Computed changes to a minibinder for a Pseudomonadota polyketide cyclase

The binder covers a mostly nonpolar surface of the target, a polyketide cyclase from Pseudomonadota. This surface is built from a loop rich in proline and aromatic residues, the faces of neighbouring strands, and a long helix that adds charged residues at the rim. The binder is an 85-residue minibinder whose three helices all reach this surface. Every interface here is a model, and every binding effect is a prediction computed from such models; nothing was measured.

Target sequence: MIAIDAFDPERDLLFERVVQLPRRLIWKAWTEPETLMKWFCPRPWETVSCQIDLWPGGRFATVMRSPEGIEVAGAHSYLVVEPESRLIWTSALTAGFRPHAQPTSDTDFVFTVALTFSDEAGGTRYRAHVMHATPKARQRHEDMGFQEGWSTALDQLVEAMAGQV

Starting binder sequence: QKKKSKEDQEKEFEKLLREFRRLFKKILKDNPGLSEEQEKELQEKFDERLKIFKEEFKDGGGKPNHDMVMFFLFFLARLAKLVKQ

This is the structural model for those sequences.
Amino acid sequence: MIAIDAFDPERDLLFERVVQLPRRLIWKAWTEPETLMKWFCPRPWETVSCQIDLWPGGRFATVMRSPEGIEVAGAHSYLVVEPESRLIWTSALTAGFRPHAQPTSDTDFVFTVALTFSDEAGGTRYRAHVMHATPKARQRHEDMGFQEGWSTALDQLVEAMAGQV
Amino acid sequence: QKKKSKEDQEKEFEKLLREFRRLFKKILKDNPGLSEEQEKELQEKFDERLKIFKEEFKDGGGKPNHDMVMFFLFFLARLAKLVKQ
Repeated sequence: MIAIDAFDPERDLLFERVVQLPRRLIWKAWTEPETLMKWFCPRPWETVSCQIDLWPGGRFATVMRSPEGIEVAGAHSYLVVEPESRLIWTSALTAGFRPHAQPTSDTDFVFTVALTFSDEAGGTRYRAHVMHATPKARQRHEDMGFQEGWSTALDQLVEAMAGQV
Repeated sequence: QKKKSKEDQEKEFEKLLREFRRLFKKILKDNPGLSEEQEKELQEKFDERLKIFKEEFKDGGGKPNHDMVMFFLFFLARLAKLVKQ
């Protein structure tokens, strides 16, 4: 198991919840493109494309579209892929571990996500440890609704997978 | 692809803000039983979060990214759930 930095309350945020799904279904929801597209963004927007190259340095990229045709694309690089237990990616890199071409301000929306799934109470403890470069970046992410965003996204994941238990 | 001018980026950003406002107005329209106080509270929450979103856009070099948009959309989805209790 690859070690990561300990939680730093000045630069990091943590979301954690126990859900009534086995780890294999949570893993499927995050790693199968057609499945991820069902829950990843809230309606009425849709995820209209998804590329998952599931290995360290592989591309995690999505495009979402509004009903009015606005498209927003995102691309991340995976760092750690441990089936059903841990998934780590970053917005600081593009595929192949390439740094993004433009330097960012101290408030840039760049972060690394370490998702961890462990068995608990007949379900899964779903843990997102999110690391930022500066305390200001952490604070802005929290002010934008970090807890609510992760919780709502997880609700959508659970609803999408509920028929497969 | 061609780099977009600063003017084009600002036009795209304003289109995104109009979409967020439209979605918020639809939440209110779909829930006509809200009191004036409840509507005012929701409007204040929306305005405050839109201000934060705008500040992040400016500080991030004038280009909204996928993650920023995602977090705002999840905020709107949460508001829609709260009004349906």

In the starting model, helix 3 of the binder lies across the centre. Its V69, M70 and L73 meet the target's loop residues F40, P42 and W45 and strand residue M64, while its F71 and F74 reach target helix residues such as G149. Helix 1 of the binder sits near the target's P44, W45 and E68, and helix 2 near the target's R140, D143 and M144. Each mutant below is compared with the baseline, the best design so far, which is replaced only when a mutant is predicted to bind better.

1. E55Q in the binder: likely on par with the baseline, which stays as it is. E55 is on helix 2 and only grazes the target's R140, and Q55 does the same. The change removes a negative charge near a positive one, but the contact is probably too slight for that to matter.

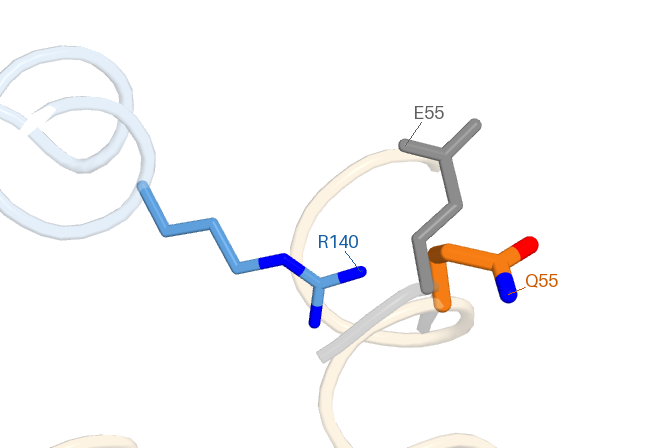
Close-up of E55Q beside the target's R140, with the old side chain in gray, the new one in orange and the target in blue. Here and below, any dashes link polar atoms that lie close in one sampled model; the text follows the consensus of the predictions, so the two can differ.

2. Were the binder to take on R49F/I52N/V69R, the predicted result would be a large loss of binding, so the baseline is kept. In the baseline, R49 hydrogen-bonds to the backbone of the target's M144, I52 rests on D143 and M144, and V69 sits among W45, M64 and V72. The model places none of the three new side chains with confidence. A charged residue at 69 probably suits those nonpolar neighbours badly, but the three changes are not separated.

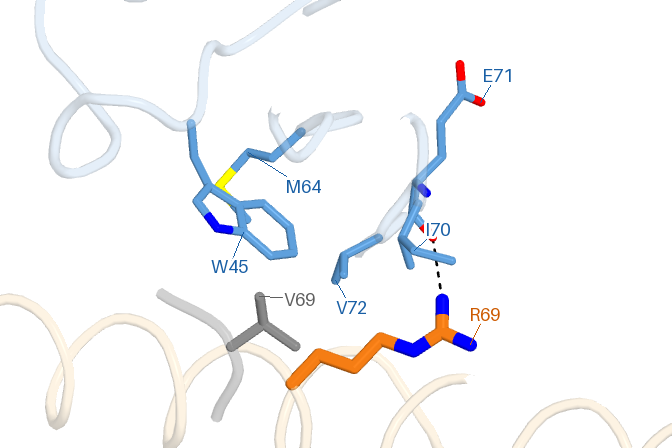
Close-up of V69R, with the target's W45, M64, I70, E71 and V72.

3. L23F is predicted to be binding-neutral, and the baseline does not change. L23, on helix 1, touches the target's P44, and F23 keeps that contact. Both side chains are nonpolar, which probably explains why the proline accepts either.

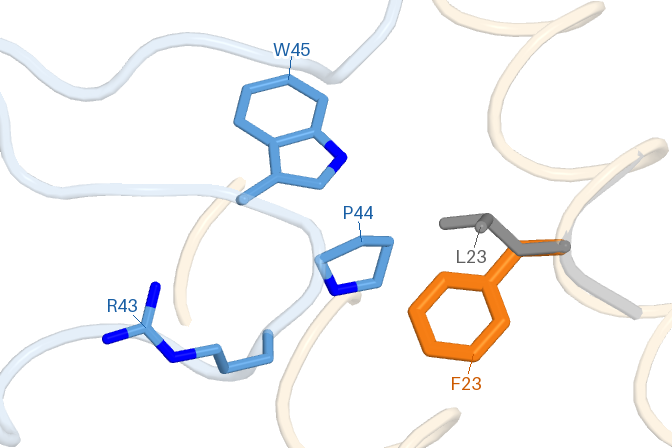
Close-up of L23F, with the target's R43, P44 and W45.

4. The binder with R78F should bind the target more avidly than the baseline, by prediction, and F78 is carried forward. Residue 78 is near the end of helix 3 and touches the target's E148 both before and after the change. Arginine's charge might seem the better partner for a glutamate, yet the aromatic ring is preferred. One possible reason is that phenylalanine loses less than a charged side chain when water is excluded.

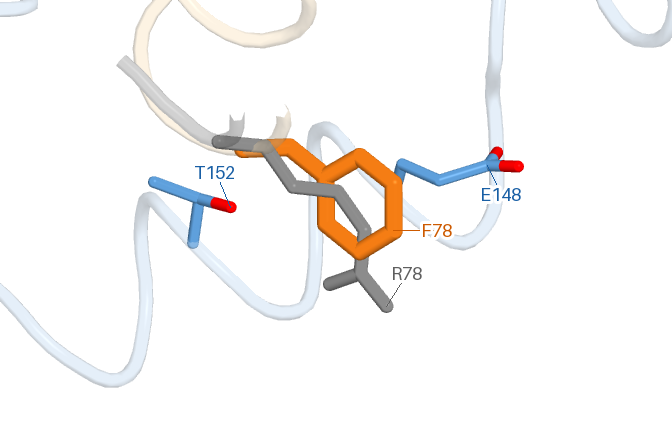
Close-up of R78F, with the target's E148 and T152.

5. L73V in the binder: likely a poorer binder than the baseline, which is retained. L73 lies in the middle of helix 3 against the target's P42 and W45. V73 still touches both, so the listed contacts alone do not account for the prediction. The shorter valine may simply fill the space less well.

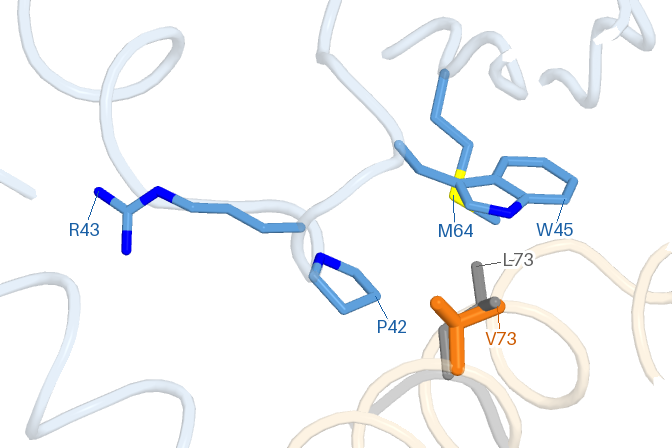
Close-up of L73V, with the target's P42, R43, W45 and M64.

6. Were the binder to take on E19L, the expected result would be a loss of binding, and the baseline stands. E19, on helix 1, touches the target's W45 and S66 and lies close to E68, a residue of like charge. L19 escapes that repulsion but keeps only W45. Leucine cannot offer the polar S66 what a glutamate can, which may outweigh the relief.

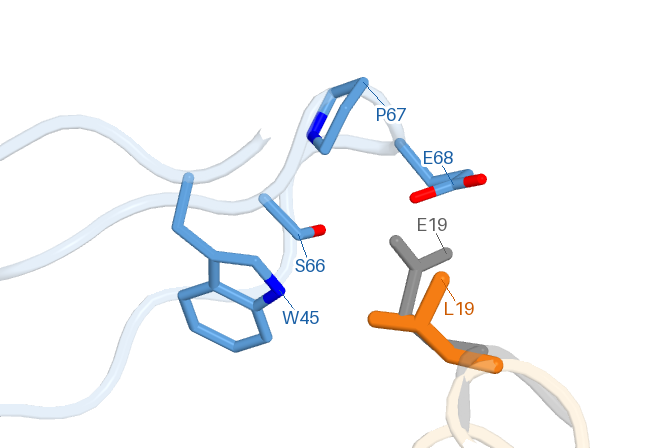
Close-up of E19L, with the target's W45, S66, P67 and E68.

7. E19L/G60R/H66Y is a predicted loss for binding, and the baseline is kept. L19 again holds only the target's W45. R60, on helix 2, merely grazes Q102, where G60 had no steady contact. Y66, at the start of helix 3, keeps H66's hydrogen bond to T62 and its contacts with M64, V72, A73 and G74, and adds H76. E19L alone is also predicted to be worse, so it may account for this result; the other two changes are not isolated, but they do not visibly rescue it.

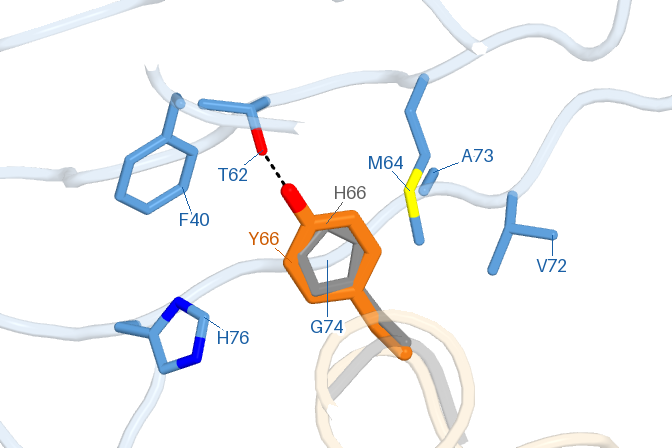
Close-up of H66Y, with the target's F40, T62, M64, V72, A73, G74 and H76.

8. The binder with R49L should bind the target about as avidly as the baseline, according to the model, and the change is not carried forward. R49, on helix 2, hydrogen-bonds to the backbone of the target's D143 and touches M144. L49 gives up the hydrogen bond but keeps M144, and a nonpolar side chain suits methionine, which may balance the loss.

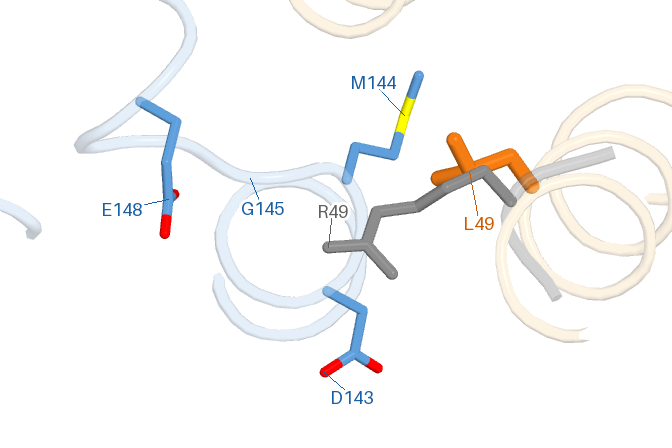
Close-up of R49L, with the target's D143, M144, G145 and E148.

9. F74L in the binder: likely a better binder than the baseline, so L74 joins F78 in the new one. F74, on helix 3, touches the target's F40, C41, P42, G149, T152, A153 and Q156. L74 keeps only P42, G149, T152 and A153. Fewer contacts with a better prediction suggests that the smaller side chain relieves crowding.

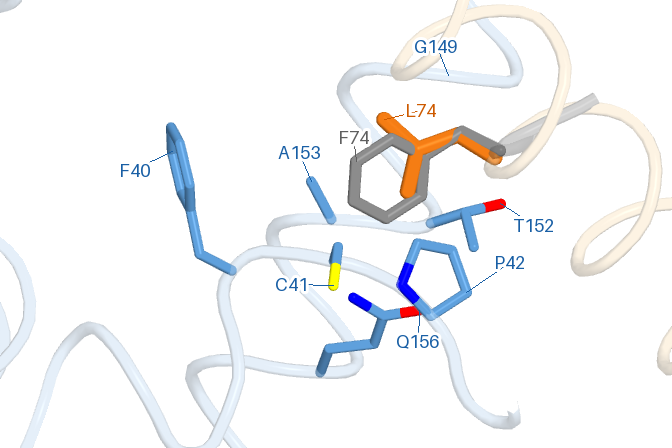
Close-up of F74L, with the target's F40, C41, P42, G149, T152, A153 and Q156.

10. Were the binder to take on F71N, the predicted result would be no change in binding, and the baseline remains. F71, on helix 3, touches the target's F109, H141 and W150. N71 loses all three and touches M144 instead. Swapping an aromatic side chain for a small polar one here would normally look costly, and the contacts do not explain why it is not.

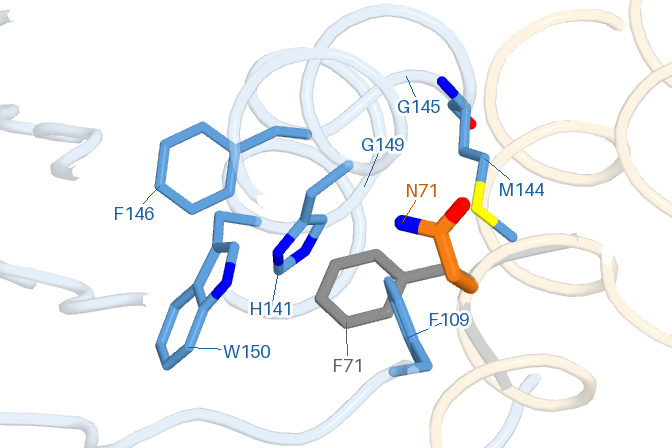
Close-up of F71N, with the target's F109, H141, M144, G145, F146, G149 and W150.

11. E19I is predicted to be binding-neutral, leaving the baseline unchanged. In this baseline, E19 hydrogen-bonds to the target's S66 and touches E68 and I70. I19 loses the hydrogen bond but keeps the other two contacts. Isoleucine suits the nonpolar I70, which may offset the lost polar contact; L19, tried on an earlier baseline, touched neither E68 nor I70.

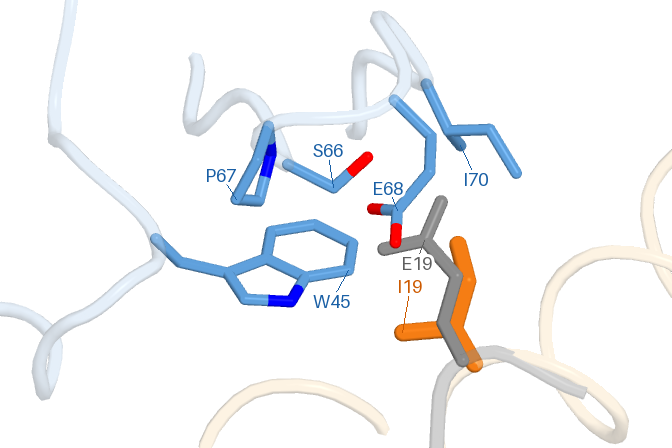
Close-up of E19I, with the target's W45, S66, P67, E68 and I70.

12. The binder with H66N should bind the target about as avidly as the baseline, by prediction, and H66 is retained. N66 loses the hydrogen bond to the target's T62 and the contact with M64 but stays against V72, A73 and G74. Those remaining contacts may be enough for the smaller polar side chain to hold its place.

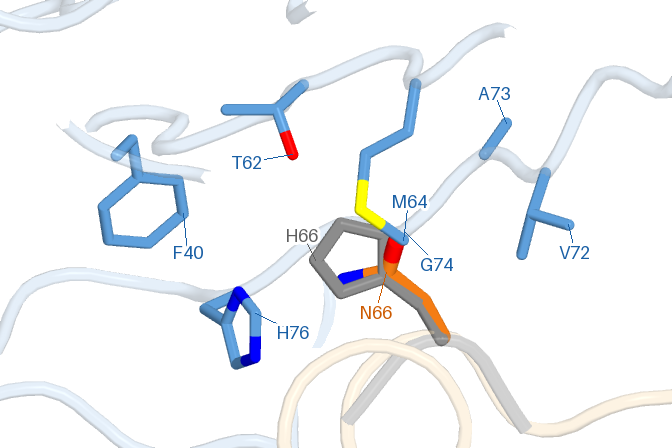
Close-up of H66N, with the target's F40, T62, M64, V72, A73, G74 and H76.

13. R22E in the binder: likely on par with the baseline, which carries on unchanged. R22, on helix 1, forms a salt bridge with the target's E68. E22 has the wrong charge for that and makes no steady contact. The binder's R18 forms a salt bridge with E68 instead, which may compensate.

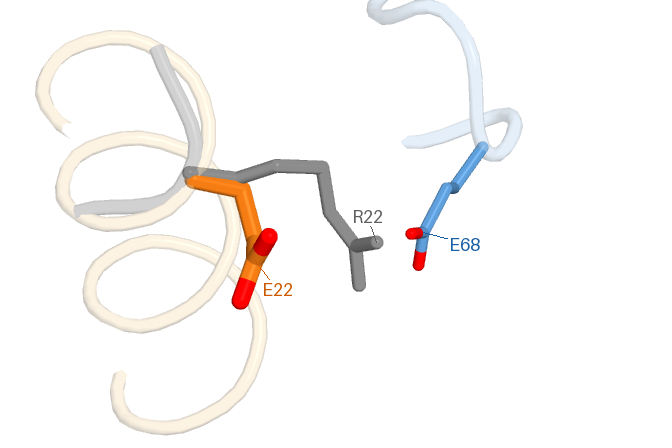
Close-up of R22E beside the target's E68.

14. Were the binder to take on R22K/G60N/M70L, the expected result would be an improvement in binding, and all three changes enter the baseline. K22 keeps the salt bridge with the target's E68, N60 has no steady contact, as was true of G60, and L70, on helix 3, keeps M70's contacts with F40, C41 and M64. Each replacement preserves the contacts it inherits, so the cause of the gain is unclear and no single change can be credited.

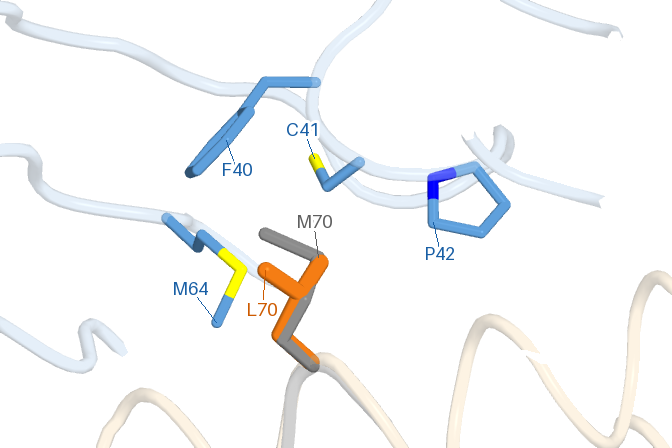
Close-up of M70L, with the target's F40, C41, P42 and M64.

15. K45F is predicted to be binding-neutral, and the baseline is kept. Residue 45, on helix 2, has no steady contact with the target as lysine or as phenylalanine. Away from the interface, the swap has little to act on.

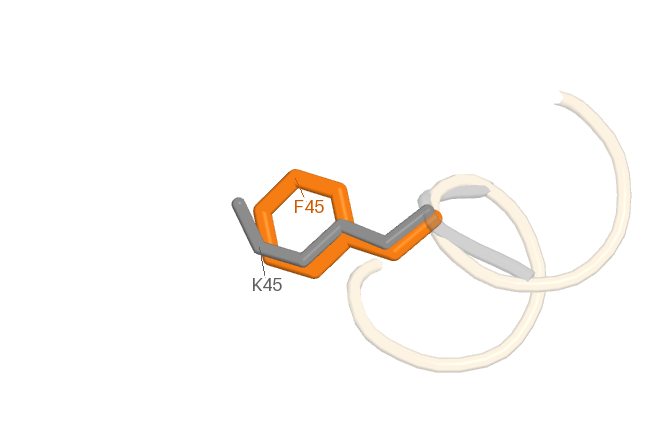
Close-up of K45F, with no target residue close enough to be drawn.

16. The binder with D59E/L74W/F78R should bind the target far less avidly than the baseline, by prediction, and none of the changes is kept. E59, on helix 2, retains D59's hydrogen bond to the target's T107 and salt bridge with R140. R78 still touches E148. W74 gains a hydrogen bond to the backbone of F40 but loses T152. The bulk of tryptophan may crowd a site where leucine was preferred to phenylalanine, though the changes are not separated.

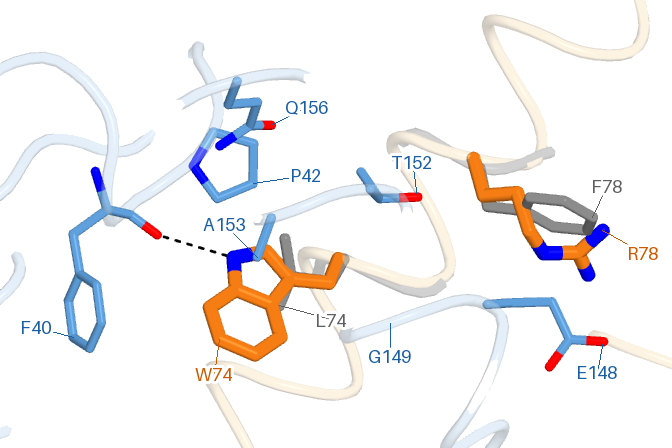
Close-up of L74W and F78R, with the target's F40, P42, E148, G149, T152, A153 and Q156.

17. Q1S in the binder: likely on par with the baseline, which stands. Residue 1 is in the loop at the start of the chain and has no steady contact with the target before or after, so a change in its size should matter little.

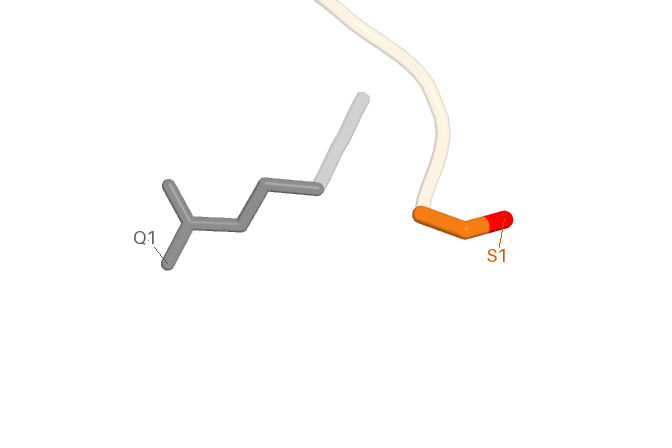
Close-up of Q1S, with no target residue close enough to be drawn.

The best design overall is therefore the baseline set by R22K/G60N/M70L, which also carries R78F and F74L. It is predicted to bind far better than the starting design.

Final binder sequence: QKKKSKEDQEKEFEKLLREFRKLFKKILKDNPGLSEEQEKELQEKFDERLKIFKEEFKDNGGKPNHDMVLFFLLFLAFLAKLVKQ

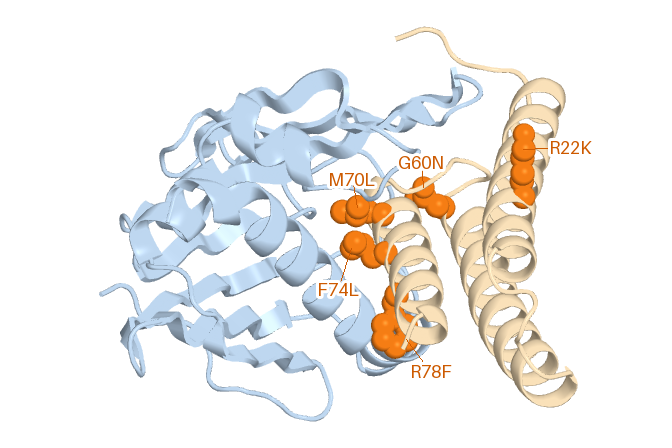
The whole final complex, with the target in pale blue, the binder in pale orange and the side chains that differ from the start as orange spheres.

For this target, the predictions favor a binder whose third helix sets nonpolar side chains against the F40, P42, W45 and M64 surface. Position 73 favors leucine over the shorter valine. Position 74 favors leucine over phenylalanine, and tryptophan there appears only in a mutant predicted to be much worse. Position 78 favors phenylalanine over arginine, even beside the target's E148. Leucine at 70 belongs to a favorable combination, but its own share is unknown.

Around this core, the predictions leave more freedom. Position 23 accepts leucine or phenylalanine against P44, position 49 arginine or leucine near M144, and position 66 histidine or asparagine. Position 71 tolerates asparagine, for reasons the contacts leave open. Near E68, lysine at 22 keeps a salt bridge and comes with a gain, although glutamate there is predicted to be neutral. At 19, glutamate or isoleucine is favored over leucine.

The main things to avoid are excess bulk at 74, a shortened side chain at 73 and, more tentatively, charge at 69 or a polar residue at 52, since those last two were changed only together. Changes at positions without steady contact, such as 1 and 45, are expected to do little.